The target is a fibrinogen C-terminal domain-containing protein from oysters (Ostreidae), possibly a single domain of it: MTTKHGGWTVIQRRVNGSVDFNNNWAEYKNGFGFADHEYWIGNDMLHRLTSQKPQELRVDMERFNGEKAYAVYSRFAVGDESSKYKLEVNGYSGNAGDSLDFHNNMKFSTPDEDNDSDSSRSCATKYRSGWWFNSCSHTKPNGQYTDSEKTGYEFVTWKLWKNSWISLKSIKLMICPRD

The starting binder is a nanobody: EVQLQASGGGLVQAGGSLRLSCAASGRTSSLKEAAWFRQAPGKEREFVTAISLIDGSTSYTDSVKGRFTISRDNAKNTVYLEMNSLKPEDTAVYYCATNAVVLGDLALNAELYLYWGQGTQVTVSS

The site centres on a loop stretch of the target running from Gly31 to Asp36, together with Tyr39 and the helical residues Asn30, Asp44, Met45, Arg48 and Leu49. The nanobody engages it through CDR3. Residues are numbered sequentially along each chain, not by an antibody scheme. All structures and effects on binding described here are computed, not measured.

## Candidate 1: position 106

The first mutation puts lysine in place of the binder's Leu106, which rests against target Ala35. The predicted outcome is a gain in binding, and this candidate becomes the current lead. Lysine keeps the Ala35 contact, so the benefit may come from adding positive charge near the target's acidic Asp36.

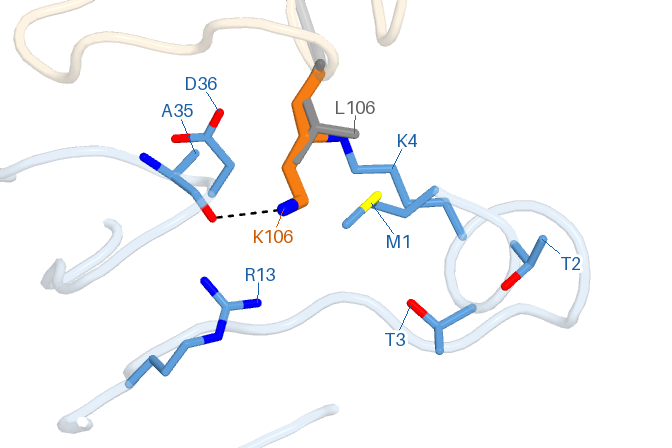
Lysine in place of Leu106, with the old side chain gray, the new one orange, and target residues, including Ala35 and Asp36, blue. Only one of the repeated predictions is pictured each time, with dashes for its possible hydrogen bonds; some don't hold up in repeat predictions, and the text doesn't count them.

## Candidate 2: position 113

Phenylalanine goes in place of the binder's Tyr113, whose backbone hydrogen-bonds to target Arg48. Modelled binding is about level with the current lead, which stays. The backbone bond survives, suggesting that the hydroxyl is dispensable. Elsewhere, binder Glu111 settles against target Leu49, Val101 loses contact with Phe34 and Ala35, and Asp105 no longer lies close to Asp36.

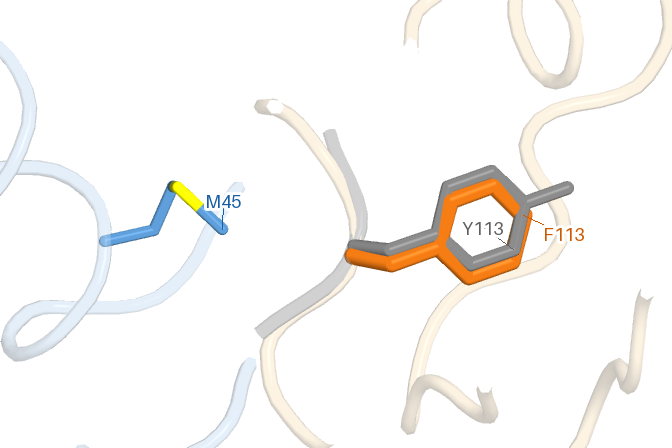
Phenylalanine in place of Tyr113, shown with target Met45.

## Candidate 3: position 104

This candidate has phenylalanine in place of the binder's Gly104, which only grazes target Asp36. A large loss of affinity is predicted, and the mutation is dropped. The ring does lie against target Phe34 and Asp36, but added contact is not enough. The loop may need glycine's small size or backbone freedom.

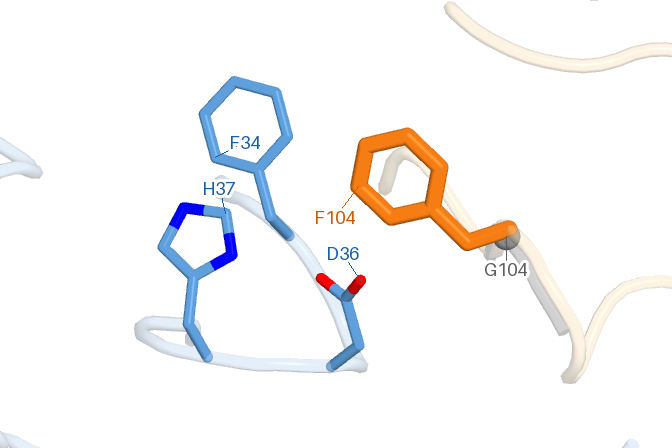
Phenylalanine in place of Gly104, shown with target Phe34, Asp36 and His37.

## Candidate 4: position 114

Lysine is tried in place of the binder's Leu114, which lies against target Asp44 and Met45 and hydrogen-bonds to Arg48 through its backbone. The computed outcome is a loss of binding, so leucine stays. Lysine forms a salt bridge with Asp44 and a hydrogen bond to Asn30, but gives up Met45 and Arg48 and approaches the like-charged target Lys29. The new polar contacts apparently cannot repay these costs.

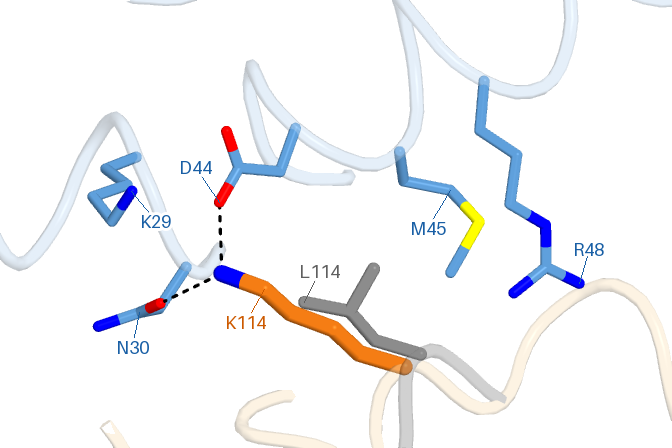
Lysine in place of Leu114, shown with target Lys29, Asn30, Asp44, Met45 and Arg48.

## Candidate 5: position 105

Threonine goes in place of the binder's Asp105, whose negative charge sits near that of target Asp36. Predicted binding improves on the current lead, and the mutation is carried forward with Lys106. Threonine nestles against Asp36 and hydrogen-bonds to it through both backbone and side chain. The likely explanation is that a repulsion has become an attraction.

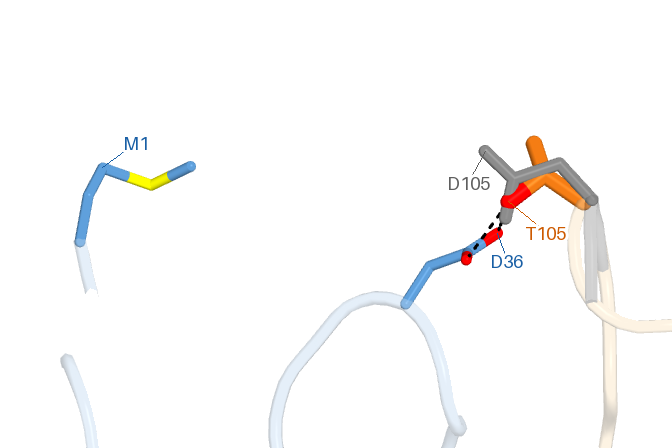
Threonine in place of Asp105, shown with target Met1 and Asp36.

## Candidate 6: position 100

Here serine stands in place of the binder's Ala100, which touches target Asn30. No real change in affinity is expected, and alanine is kept. Serine makes the same contact without adding a hydrogen bond, so either small residue seems to serve.

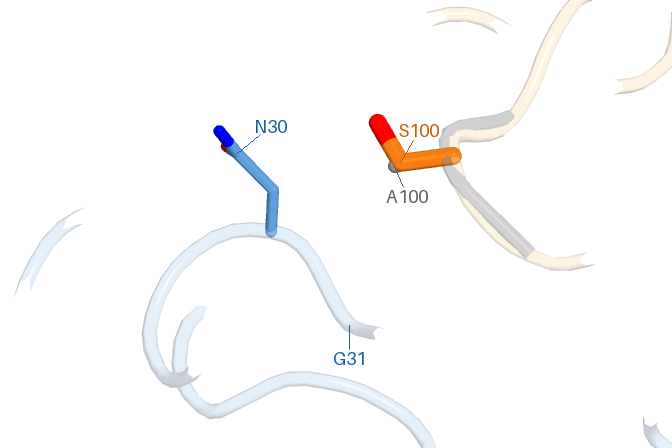
Serine in place of Ala100, shown with target Asn30 and Gly31.

## Candidate 7: position 103

Valine is put in place of the binder's Leu103, which only brushes target Ala35 and Asp36. The predicted outcome is a large loss of binding, and the candidate is set aside. No reliable bound arrangement emerges. Leucine's slight contacts do not explain this; perhaps a shorter side chain, branched next to the backbone, upsets the loop's shape.

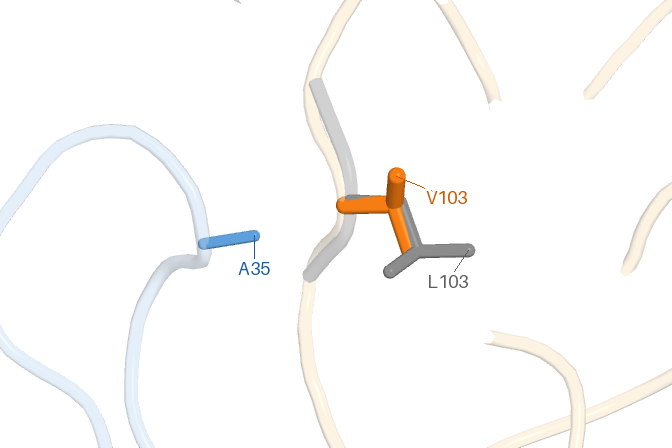
Valine in place of Leu103, shown with target Ala35.

## Candidate 8: position 102

Histidine goes in place of the binder's Val102, which lies on target Phe34 and forms backbone-to-backbone hydrogen bonds with Gly33 and Ala35. Computed binding is essentially unchanged from the current lead, which keeps valine. Histidine preserves all these contacts, suggesting that the main chain does much of the work here.

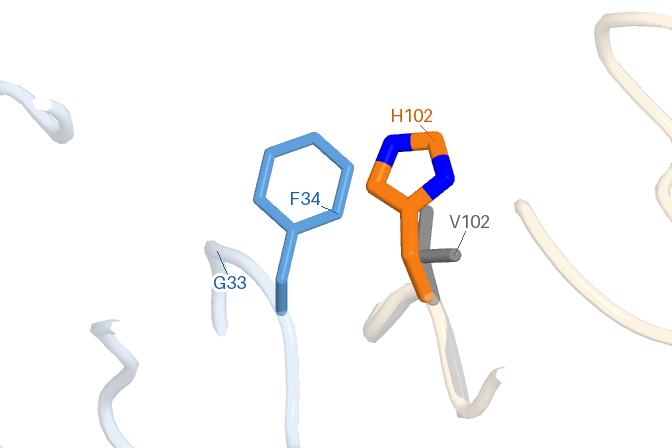
Histidine in place of Val102, shown with target Gly33 and Phe34.

## Candidate 9: position 103

This candidate carries arginine in place of the binder's Leu103, at the fringe of target Ala35 and Asp36. Predicted affinity falls steeply, and leucine remains. As with valine, the complex cannot be modelled with confidence. A nearby aspartate does not guarantee that a positive charge will help, and this position may need a nonpolar side chain of suitable shape.

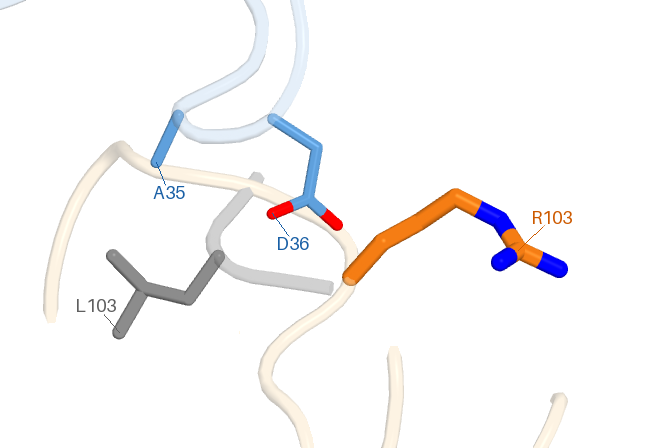
Arginine in place of Leu103, laid onto the earlier design's pose and shown with target Ala35 and Asp36.

## Candidate 10: position 111

Methionine is tried in place of the binder's Glu111, which lightly touches target Met45 and Leu49. The modelled outcome is no real change in binding, and the mutation is not adopted. Methionine leans on Leu49, a reasonable hydrophobic pairing, but probably one too peripheral to matter.

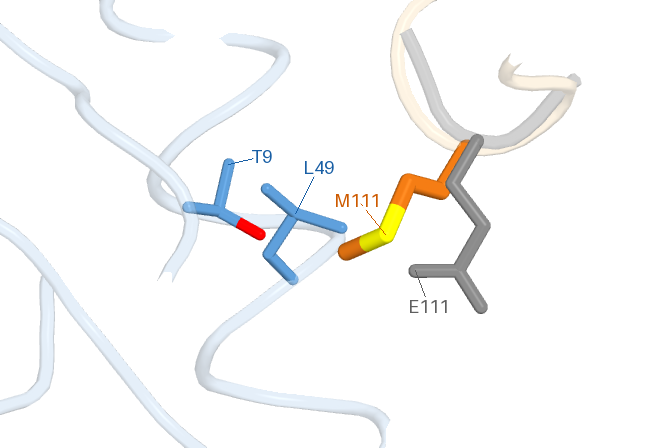
Methionine in place of Glu111, shown with target Thr9 and Leu49.

## Candidate 11: position 30

In CDR1, alanine goes in place of the binder's Ser30, which just reaches the target's Asn30. Predicted binding matches the current lead, so serine stays. Alanine makes no consistent contact with the target, implying that the original touch contributes little.

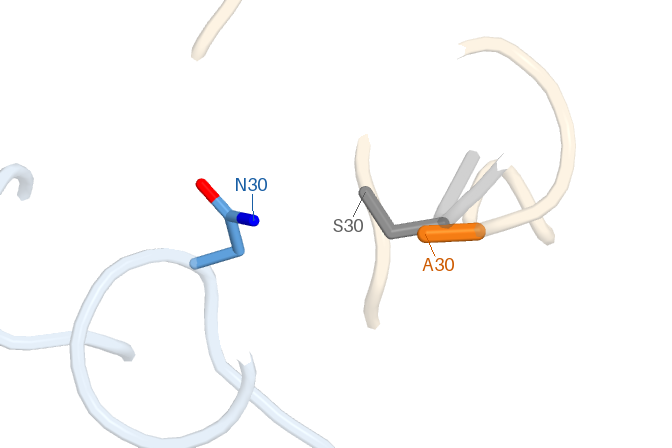
Alanine in place of binder Ser30, shown with target Asn30.

## Candidate 12: position 111

Isoleucine stands in place of the binder's Glu111, at the edge of target Met45 and Leu49. Affinity is predicted to stay about the same, and glutamate is retained. Isoleucine meets target Thr9, on a strand. Like methionine, it finds a partner without apparent benefit, which points to a tolerant position on the rim.

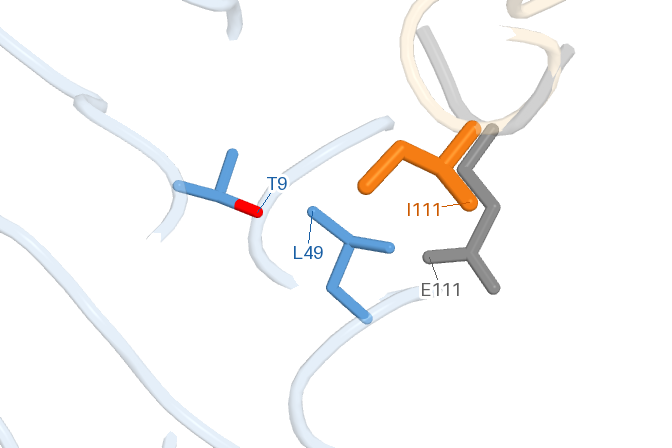
Isoleucine in place of Glu111, shown with target Thr9 and Leu49.

## Candidate 13: position 113

Tryptophan goes in place of Tyr113, a binder residue tied to target Arg48 by a backbone hydrogen bond. The computed outcome is a gain in binding, and the mutation joins Thr105 and Lys106 in the current lead. The Arg48 bond persists, while binder Val101 loses contact with Phe34 and Ala35, and Lys106 with Ala35. These changes do not explain the gain. Since phenylalanine makes no difference, the larger ring may help seat the loop.

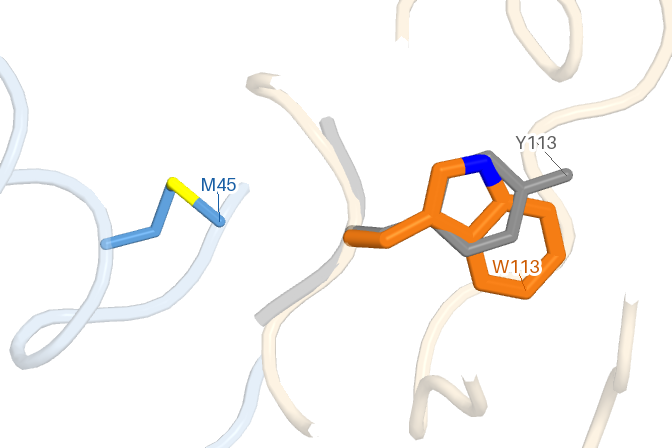
Tryptophan in place of Tyr113, shown with target Met45.

## Candidate 14: position 104

Valine is put in place of the binder's Gly104, which skims target Asp36. Modelled binding weakens relative to the current lead, and glycine is kept. Valine touches Asp36 just as faintly, so the contacts offer no explanation. Together with the larger predicted loss for phenylalanine, this suggests that the loop accommodates bulk poorly here.

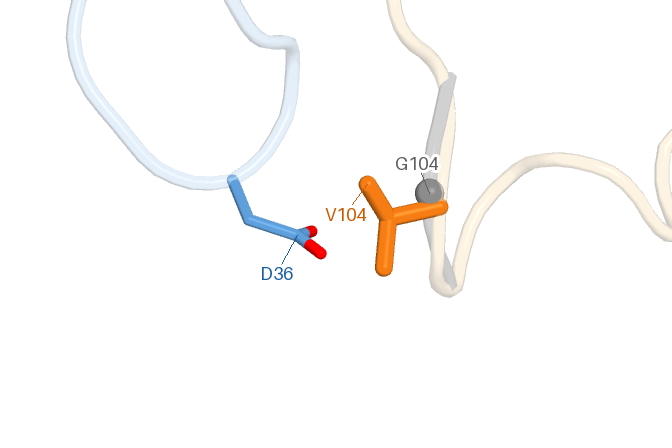
Valine in place of Gly104, shown with target Asp36.

## Candidate 15: position 103

Methionine goes in place of the binder's Leu103, in marginal contact with target Ala35 and Asp36. The prediction is no real change in affinity, and the current lead stands. Methionine makes the same light contacts, while binder Val101 regains Phe34 and Ala35, and Lys106 regains Ala35. Unlike valine or arginine, it is both nonpolar and close to leucine in size, which may be why it is tolerated.

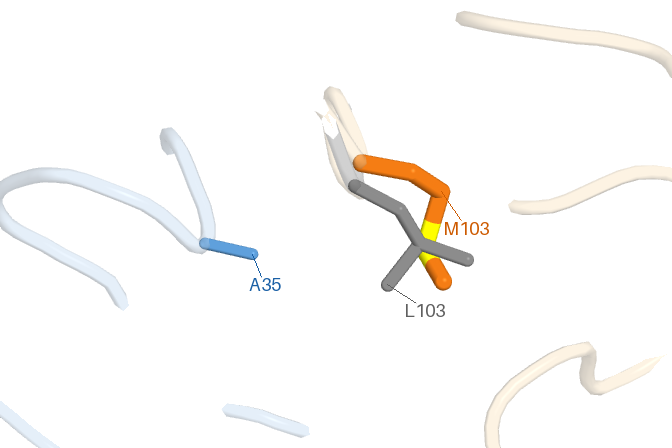
Methionine in place of Leu103, shown with target Ala35.

## The resulting design

The best design overall is candidate 13, with threonine in place of Asp105, lysine in place of Leu106 and tryptophan in place of Tyr113: EVQLQASGGGLVQAGGSLRLSCAASGRTSSLKEAAWFRQAPGKEREFVTAISLIDGSTSYTDSVKGRFTISRDNAKNTVYLEMNSLKPEDTAVYYCATNAVVLGTKALNAELWLYWGQGTQVTVSS

It is predicted to bind far better than the starting nanobody. In its confidently modelled interface, binder Lys106 forms a salt bridge with target Asp36.

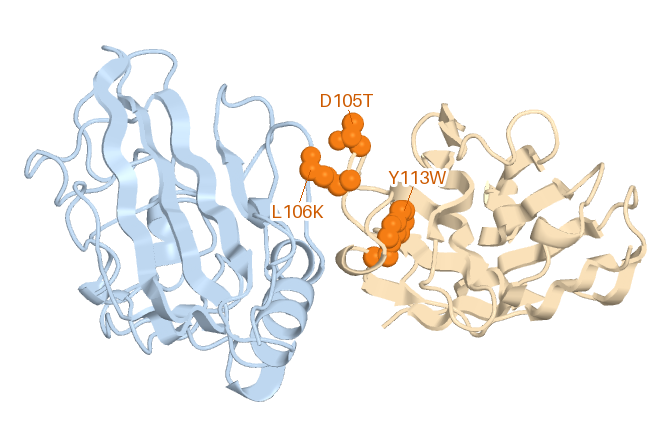
The whole final complex, with the target pale blue, the binder pale orange, and side chains that differ from the start as orange spheres.

## What the target asks of a binder

The predictions favor a CDR3 that holds both the target's loop and its helical residues. Along the loop, binder Val101 covers Gly31, Phe32 and Tyr39, while position 102, valine or histidine, pairs its backbone with Gly33 and Ala35. Target Asp36 is best met by a neutral hydrogen-bond donor at 105 and a positive charge at 106.

On the helical side, the backbones of binder residues 113 and 114 engage Arg48. Tryptophan is the favored ring at 113, and leucine at 114 lies against Asp44 and Met45. Target Asn30 takes a hydrogen bond from Tyr115 and accepts a small residue at 100. Binder positions 30 and 111 appear indifferent to the mutations tried.

The predictions argue against aspartate at 105, lysine at 114, bulk in place of Gly104, and valine or arginine at 103, where leucine or methionine serves. Positions 103 and 104 hardly touch the target, yet mutations there bring the largest predicted losses, probably because they shape the loop that does.